# An antibody Fv against a DUF2945 domain-containing protein from Nostocaceae

Target sequence: MAEQFKTGDKVEWKALQGVKTGEVVQKLTSPTNLRGNHIAASVDNPEYVVKSDQTRNEAAHKPDTLKKVEE

Starting Fv, numbered sequentially along each chain: VH: EVQLVESGGGVVQPGRSLRLSCAASGFTFSDYYMHWVRQAPGKGLEWVAVILLILGDKYYADSVKGRFTISRDNSKSTLYLQMNNLRAEDTAVYYCAREGNTQGATSDEDIDYLDYWGQGTLVTVSS VL: QSVLTQPPSVSAAPGQKVTISCSGSSSIMGRSAVSWYQQLPGTAPKLLIYDNKKRPSGIPDRFSGSKSGTSATLGITGLQTGDEADYYCGTLDSSTRATVFGGGTKLTVL

Computed backbone of the complex, before any changes:
């Protein structure tokens, strides 16, 4: 399958406070710990670390929760 | 057991530099955001800086921007604060603090909290 | 001036209850979770409450937290003389991308 997102992509997602935006900073294809949390990523089920434009915090997102933002 | 032990404090003259260290143990240091927080004698807590993980981005309080640098060495499980051009108003106890994990949090993006603190190291800036 | 406002002091007798407020602008308090810290005299701060109302392991349930709108509250019941300390609220300020603390509240147990 073709890769859905790349590092540097601008993305948006829905959160409790509304639509948030950020930048993809890493693709995870293996189990990883981030901010003390276990992220059960794999080649078949990748996750993307996104740095929030609103808070600067890094968090993992499943691809189906993200939408690429055209610049 | 999570432990954070600060060192490198002391008495220095204005305009001089000092480097603080924080030795971490009892957890995987490289998995966590790390902070410096200071407290002037008889005053409240003042956040100083944070260092992030993936890009290693750093954020500072306005009062220290351009003078202080936070850094980490994951191979030594050690956090640093390089303090340049020290002023009298930098006199404080400096705490190393770990940001807690986001497991079970309502929102990973909107939470930060400091779950473990060191005992602090005193920096006194005086003539 | 702190972006988070706390009363400078509160007091009550042993066995009583108190609340400590923390308020800020909607851009801060409406977005980010609040944490609470206890600082006993001569010691480092200790986490009491995170994510508005959650207690870390080892914190007794007589400490409670809540948040409504732009205000958060720390509640302490069954006051003990050992609770005499300074208490700070903290949160993430998304406008500056900085962690901020309230000015602190001195609790006196009479």
């Amino acid at each position: 399958m073709a890769e859905q997102f790349k590092t540097g992509d601008k993305v948006e997602w829905k959160a409790l406070q509304g639509v948030k935006t950020g930048e993809v900073v890493q693709k995870l294809t293996s189990p990883t710990n981030l901010r003390g949390n276990h992220i059960a990523a794999s080649v078949d089920n990748p996750e993307y670390v996104v740095k929030s434009d609103q808070t600067r915090n890094e968090a993992a997102h499943k691809p189906d929760t993200l939408k690429k933002v055209e610049e | 057991e999570v432990q954070l032990v600060e060192s490198g404090g002391g008495v220095v003259q204005p305009g001089r530099s000092l480097r603080l260290s924080c030795a971490a143990s009892g957890f995987t240091f490289s998995d966590y955001y790390m902070h410096w927080v200071r407290q002037a004698p008889g005053k409240g807590l003042e956040w100083v800086a944070v260092i992030l993980l993936i890009l290693g981005d750093k954020y500072y309080a306005d009062s220290v921007k351009g003078r202080f640098t936070i850094s980490r060495d994951n191979s030594k499980s050690t956090l640093y604060l390089q303090m340049n051009n020290l002023r009298a108003e930098d006199t404080a106890v400096y705490y190393c603090a770990r940001e807690g994990n986001t497991q079970g949090a309502t929102s990973d993006e909107d939470i930060d909290y400091l779950d473990y603190w060191g005992q602090g190291t005193l920096v006194t800036v005086s003539s | 001036q702190s972006v988070l406002t706390q009363p400078p002091s509160v007091s009550a007798a042993p066995g009583q209850k108190v609340t400590i407020s923390c308020s800020g602008s909607s851009s801060i308090m409406g977005r980010s979770a609040v944490s609470w810290y206890q600082q006993l005299p001569g010691t480092a701060p200790k986490l009491l409450i995170y994510d508005n109302k959650k207690r870390p392991s080892g914190i007794p349930d007589r400490f409670s937290g809540s948040k409504s709108g732009t205000s958060a509250t720390l509640g302490i019941t069954g006051l003990q003389t050992g609770d005499e300390a300074d208490y700070y609220c903290g949160t993430l300020d998304s406008s500056t991308r900085a962690t901020v603390f309230g000015g602190g509240t001195k609790l006196t147990v009479l």

All structures and binding outcomes here are computational predictions, not experimental measurements.

## Trial 1

VH p.Gly100Pro + VL p.Ser94Thr alters residues in CDR-H3 and CDR-L3 that graze target Arg35 and Gln54, respectively. The predicted affinity trails that of the parent (the best design so far, here the starting Fv), so the pair is dropped.

The VH Pro100 backbone hydrogen-bonds to target Arg35, and VL Thr94 rests against target Gln54. However, VH Asp31 loses its backbone bonds with target Arg35 and Gly36. Proline's rigidity may disturb the neighbouring loops, but neither mutation is tested alone.

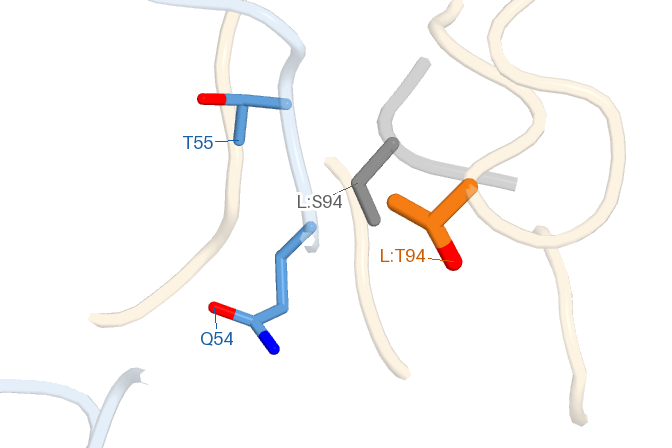
VL p.Ser94Thr beside target Gln54 and Thr55, with the old side chain gray, the new one orange and target residues blue. Throughout, dashed lines are the polar contacts of just the one model drawn; a bond that most other predictions lack is treated as absent in the text.

## Trial 2

VH p.Tyr32Asn + VH p.Asp110Asn replaces a CDR-H1 ring lying against target Gly36 and a CDR-H3 carboxylate paired with target Lys20. For binding, the combination is predicted to be neutral, and the parent stays.

VH Asn32 makes no lasting contact, and VH Asn110 trades the salt bridge for contact with target Thr55. New bonds from VH Asp31 to the backbone of target Arg35 and Gly36 may offset the losses.

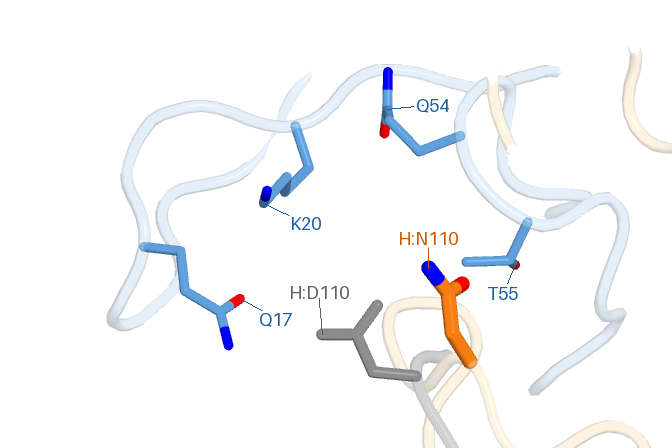
VH p.Asp110Asn with target Gln17, Lys20, Gln54 and Thr55.

## Trial 3

VH p.Leu55Trp enlarges a CDR-H2 side chain that rests on target Val25, a strand residue. Here the mutation lowers predicted binding and is discarded.

The indole reaches target Thr7 as well as Val25, but the Fv settles differently, bringing VH Asp57 near the similarly charged target Glu58 and loosening CDR-H1 from target Gly36. The ring seems too bulky for the original fit.

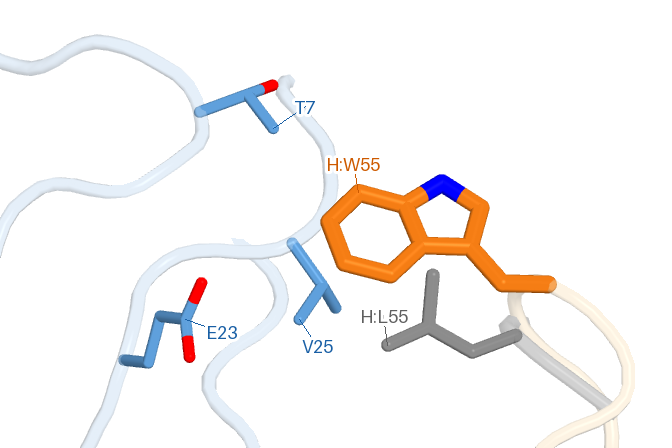
VH p.Leu55Trp with target Thr7, Glu23 and Val25.

## Trial 4

VH p.Leu55Asn gives the same neighbour of target Val25 a small polar side chain. The predicted effect on target engagement is an improvement, and this design becomes the parent.

VH Asn55 only brushes the valine, while VH Asp112 gains a salt bridge with target Arg56. Taken with the tryptophan result, this suggests that hydrophobic contact here is worth little and that a compact amide lets the Fv seat better.

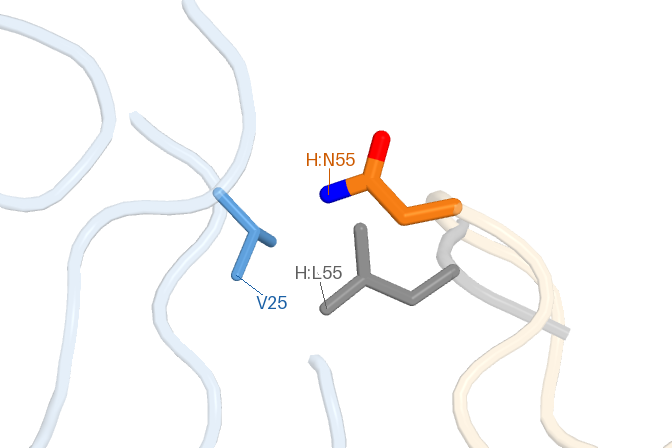
VH p.Leu55Asn beside target Val25.

## Trial 5

VH p.Asp110Asn, now alone, neutralizes an aspartate that in this parent only skims target Thr55. The computed affinity roughly equals that of the parent, which is retained.

The asparagine sits more closely against target Thr55, while VH Thr102 loses a backbone bond to target Asn37. The charge at VH position 110 appears dispensable.

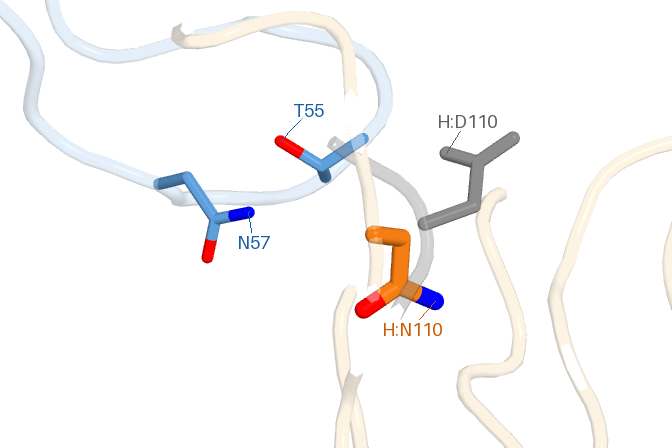
VH p.Asp110Asn with target Thr55 and Asn57.

## Trial 6

VH p.Ile54Arg + VH p.Gly104Ala changes CDR-H2 and CDR-H3. The isoleucine nestles among target Val25, Gln26, Leu34 and Glu58, and bonds to that glutamate through its backbone; the glycine backbone bonds to target Asn37. The pair is predicted to be strongly detrimental to binding and is rejected.

VH Arg54 forms a salt bridge with target Glu58 and a hydrogen bond with Gln26, but gives up Leu34 and the backbone bond. VH Tyr33 and Leu53 also lose bonds to target Glu58, and VH Ala104 disengages. A new ion pair probably cannot replace a snug nonpolar fit, although the alanine may share the blame.

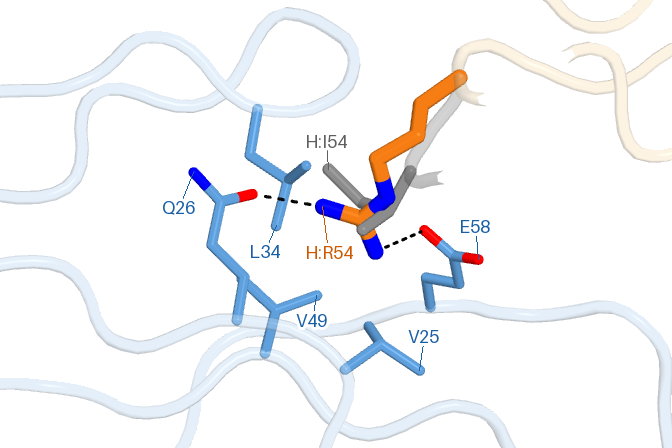
VH p.Ile54Arg with target Val25, Gln26, Leu34, Val49 and Glu58.

## Trial 7

VH p.Leu52Asn replaces a CDR-H2 leucine lying against target Arg56 and Glu58. Here the mutation weakens modelled binding and is not kept.

The asparagine still touches target Glu58, but exchanges its packing against Arg56 for a hydrogen bond to that residue's backbone. Charged side chains have nonpolar stems, and covering them with leucine is probably worth more than the new bond.

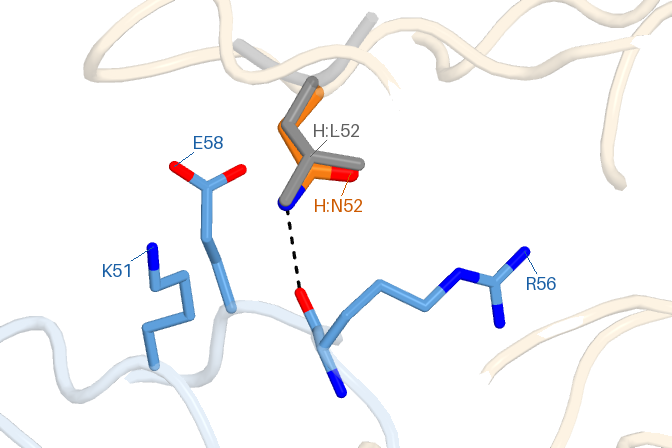
VH p.Leu52Asn with target Lys51, Arg56 and Glu58.

## Trial 8

VH p.Asp110Thr places a branched, uncharged residue where aspartate lightly touches target Thr55. Predicted target engagement is comparable to that of the parent, which stands.

The threonine leans on target Thr55 and hydrogen-bonds to Asn57, while VH Glu109 loses its backbone bond to that same asparagine. One bond seems simply to substitute for another.

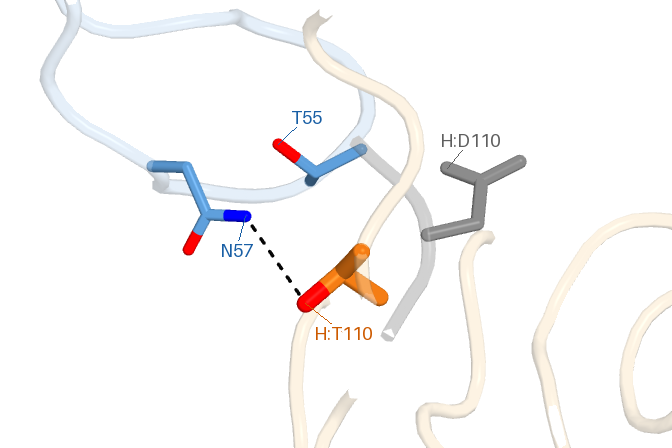
VH p.Asp110Thr with target Thr55 and Asn57.

## Trial 9

VH p.Tyr33Phe + VH p.Tyr59Arg changes tyrosines in CDR-H1 and CDR-H2. The first lies against target Arg35 and Glu58 and hydrogen-bonds to the glutamate's side chain and backbone; the second bonds to target Lys51 and covers Arg56. The predicted affinity falls far below that of the parent, and both mutations are abandoned.

VH Phe33 preserves the packing but, lacking a hydroxyl, cannot make the hydrogen bonds. VH Arg59 loses target Lys51 and scarcely reaches Arg56, plausibly repelled by these positive residues. Either change could account for much of the decline.

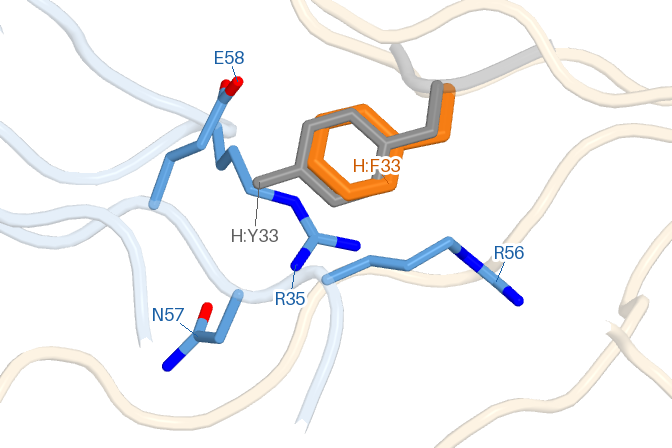
VH p.Tyr33Phe with target Arg35, Arg56, Asn57 and Glu58.

## Trial 10

VH p.Gly104Gln adds a side chain to the CDR-H3 glycine whose backbone bonds to target Asn37. For binding, the mutation is computed to be neutral, and it is not adopted.

The glutamine makes no persistent contact, but VH Asp108 gains contacts with target Leu16 and Gln17, suggesting that the loop can adapt. This tolerance points to VH Arg54 as the likelier cause of the decline in trial 6.

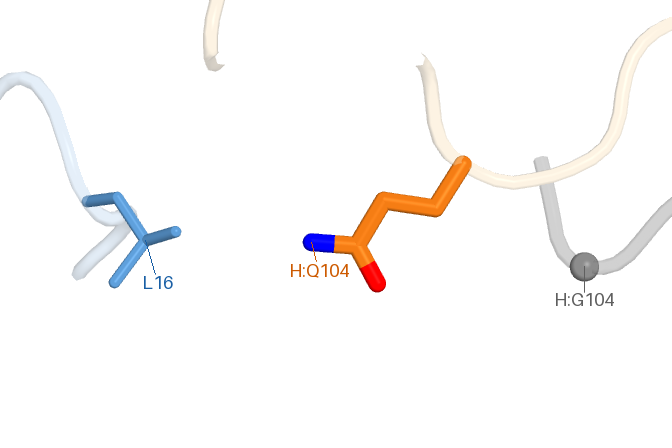
VH p.Gly104Gln near target Leu16, with the old binder laid onto the new pose.

## Trial 11

VL p.Arg97Lys exchanges basic residues in CDR-L3, where the arginine lies against target Arg56 and bonds to it through its own backbone. Here the mutation raises predicted binding, giving a new parent.

The lysine hydrogen-bonds to the backbone of target Asp53 and lies along both Thr55 and Arg56. With the charge unchanged, the gain probably reflects a slimmer side chain fitting this target loop better.

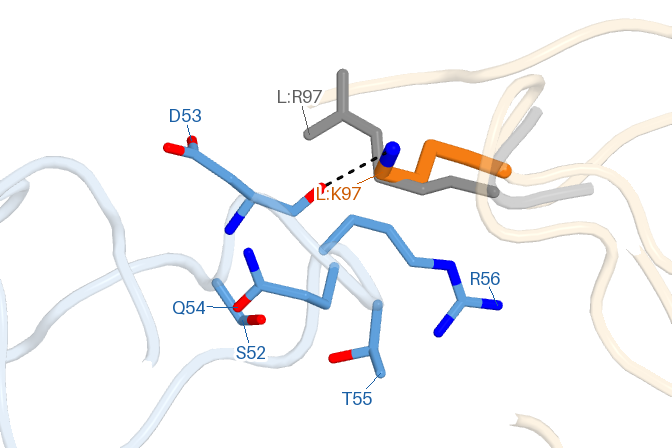
VL p.Arg97Lys with target Ser52, Asp53, Gln54, Thr55 and Arg56.

## Trial 12

VH p.Lys58Thr changes a CDR-H2 residue with no regular hold on the target. Modelled target engagement is about the same, so the parent is unchanged.

The threonine also stays clear of the target, which probably explains the indifference. A new bond from VH Asp108 to the backbone of target Leu16 brings no evident benefit.

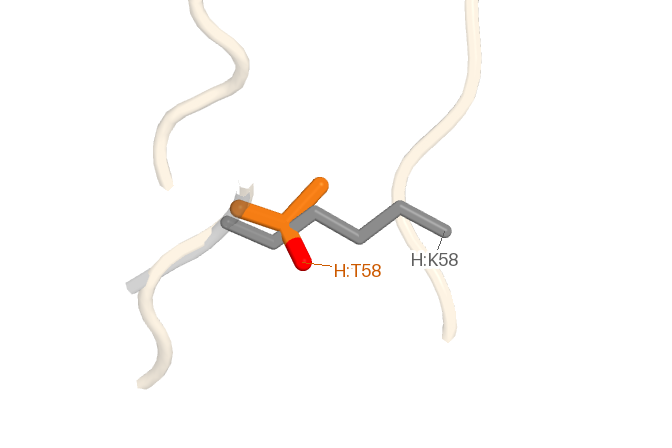
VH p.Lys58Thr, with no target residue close enough to be drawn.

## Trial 13

VH p.Thr106Glu + VH p.Asp110Asn moves a negative charge along CDR-H3. The threonine has no stable target contact, whereas in this parent the aspartate pairs with target Lys20 and touches Thr55. The predicted affinity exceeds that of the parent, and both mutations are carried forward.

VH Glu106 remains unengaged, VH Asn110 only grazes target Gln54 and Thr55, and the VH Ser107 backbone gains a bond to target Asn57. These contacts do not readily explain the gain. The asparagine alone is neutral in trial 5, but on a different parent, so neither mutation can be credited separately.

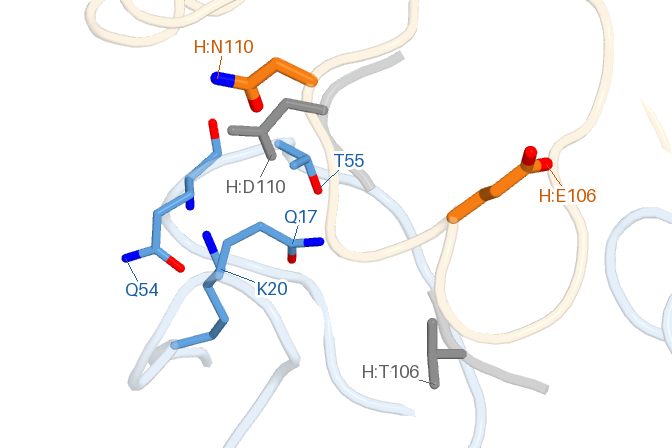
VH p.Thr106Glu + VH p.Asp110Asn with target Gln17, Lys20, Gln54 and Thr55.

## Trial 14

VH p.Leu53Lys puts a positive charge on a CDR-H2 residue that lies against target Arg35 and bonds through its backbone to Glu58. The mutation is predicted to be highly detrimental to binding and is set aside.

The lysine keeps the backbone bond but leaves target Arg35, touching Leu34 and bonding to the Asn33 backbone instead. VH Gly100 and Asn101 lose bonds to target Arg35, though VH Thr102 gains others. Charge repulsion and lost nonpolar cover are the likely costs.

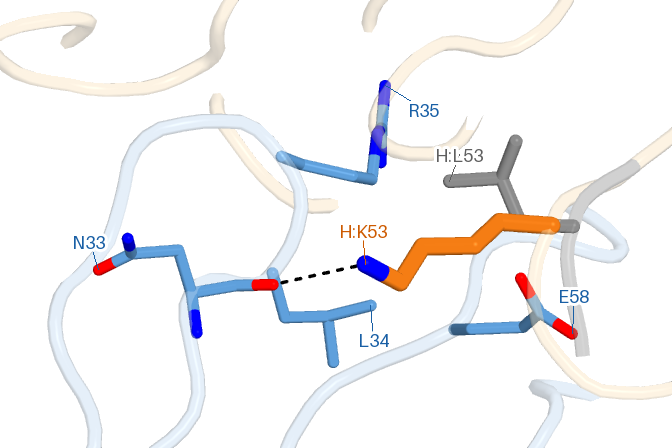
VH p.Leu53Lys with target Asn33, Leu34, Arg35 and Glu58.

## Trial 15

VH p.Ile54Asn + VL p.Leu92Val shortens side chains in CDR-H2 and CDR-L3. The isoleucine now fits among target Val25, Gln26, Val49 and Glu58, still bonding to the glutamate through its backbone; the leucine skims target Thr55 and Arg56. Here the pair sharply lowers predicted binding, and the parent is retained.

VH Asn54 keeps only faint contacts and loses the backbone bond, while VH Leu52 parts from target Glu58. VL Val92 still brushes target Arg56. As in trial 6, loss of the isoleucine's nonpolar fit is the likelier cause, though it is not isolated.

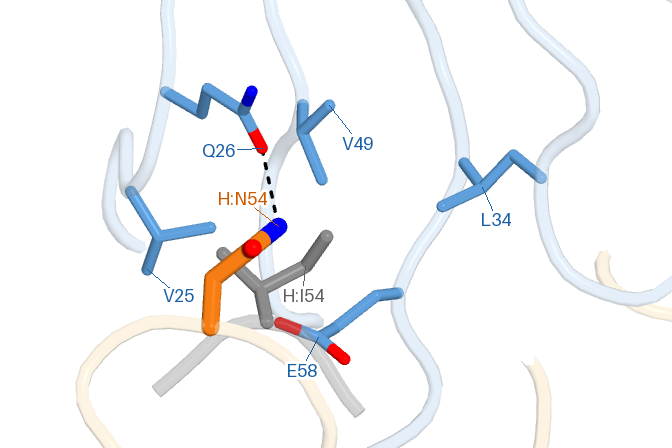
VH p.Ile54Asn with target Val25, Gln26, Leu34, Val49 and Glu58.

## The final design

The best design comes from trial 13 and carries VH p.Leu55Asn + VH p.Thr106Glu + VH p.Asp110Asn + VL p.Arg97Lys. It is predicted to bind far better than the starting Fv, with a confidently modelled interface.

Final sequence: VH: EVQLVESGGGVVQPGRSLRLSCAASGFTFSDYYMHWVRQAPGKGLEWVAVILLINGDKYYADSVKGRFTISRDNSKSTLYLQMNNLRAEDTAVYYCAREGNTQGAESDENIDYLDYWGQGTLVTVSS VL: QSVLTQPPSVSAAPGQKVTISCSGSSSIMGRSAVSWYQQLPGTAPKLLIYDNKKRPSGIPDRFSGSKSGTSATLGITGLQTGDEADYYCGTLDSSTKATVFGGGTKLTVL

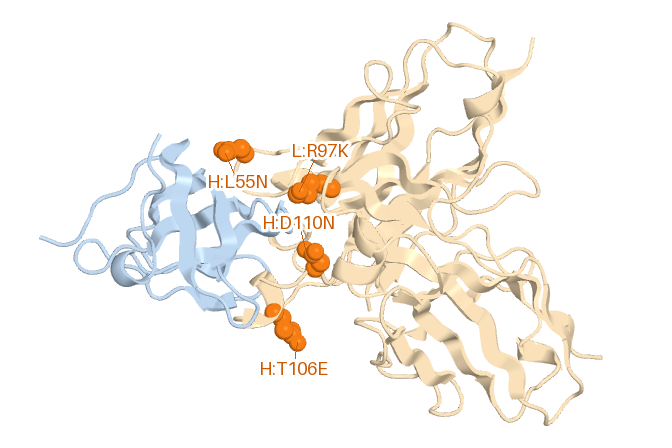
The final complex, with the target pale blue, the binder pale orange and side chains that differ from the start as orange spheres.

## What the target wants from a binder

The predictions favor a binder centred on target Arg35, Arg56 and Glu58. Leucines at VH 52 and 53 cover these side chains, and VH Ile54 fits against the adjoining Val25, Gln26 and Val49. VH Tyr33 and Tyr59 combine ring packing with hydrogen bonds to target Glu58 and Lys51, respectively, although their importance is tested only jointly. In the final model, VH Glu99 pairs with both target arginines, VH Asp112 with Arg56 and VH Asp57 with Lys51.

Around this core, the predictions favor a small polar residue at VH 55 and lysine at VL 97. They tolerate the substitutions tried at VH 58, 104 and 110, and favor VH Glu106 with Asn110 as a pair. They disfavor a bulky ring at VH 55, added positive charge beside the target's basic residues, and polar replacements at VH 52 to 54, even when these offer a new hydrogen bond or salt bridge.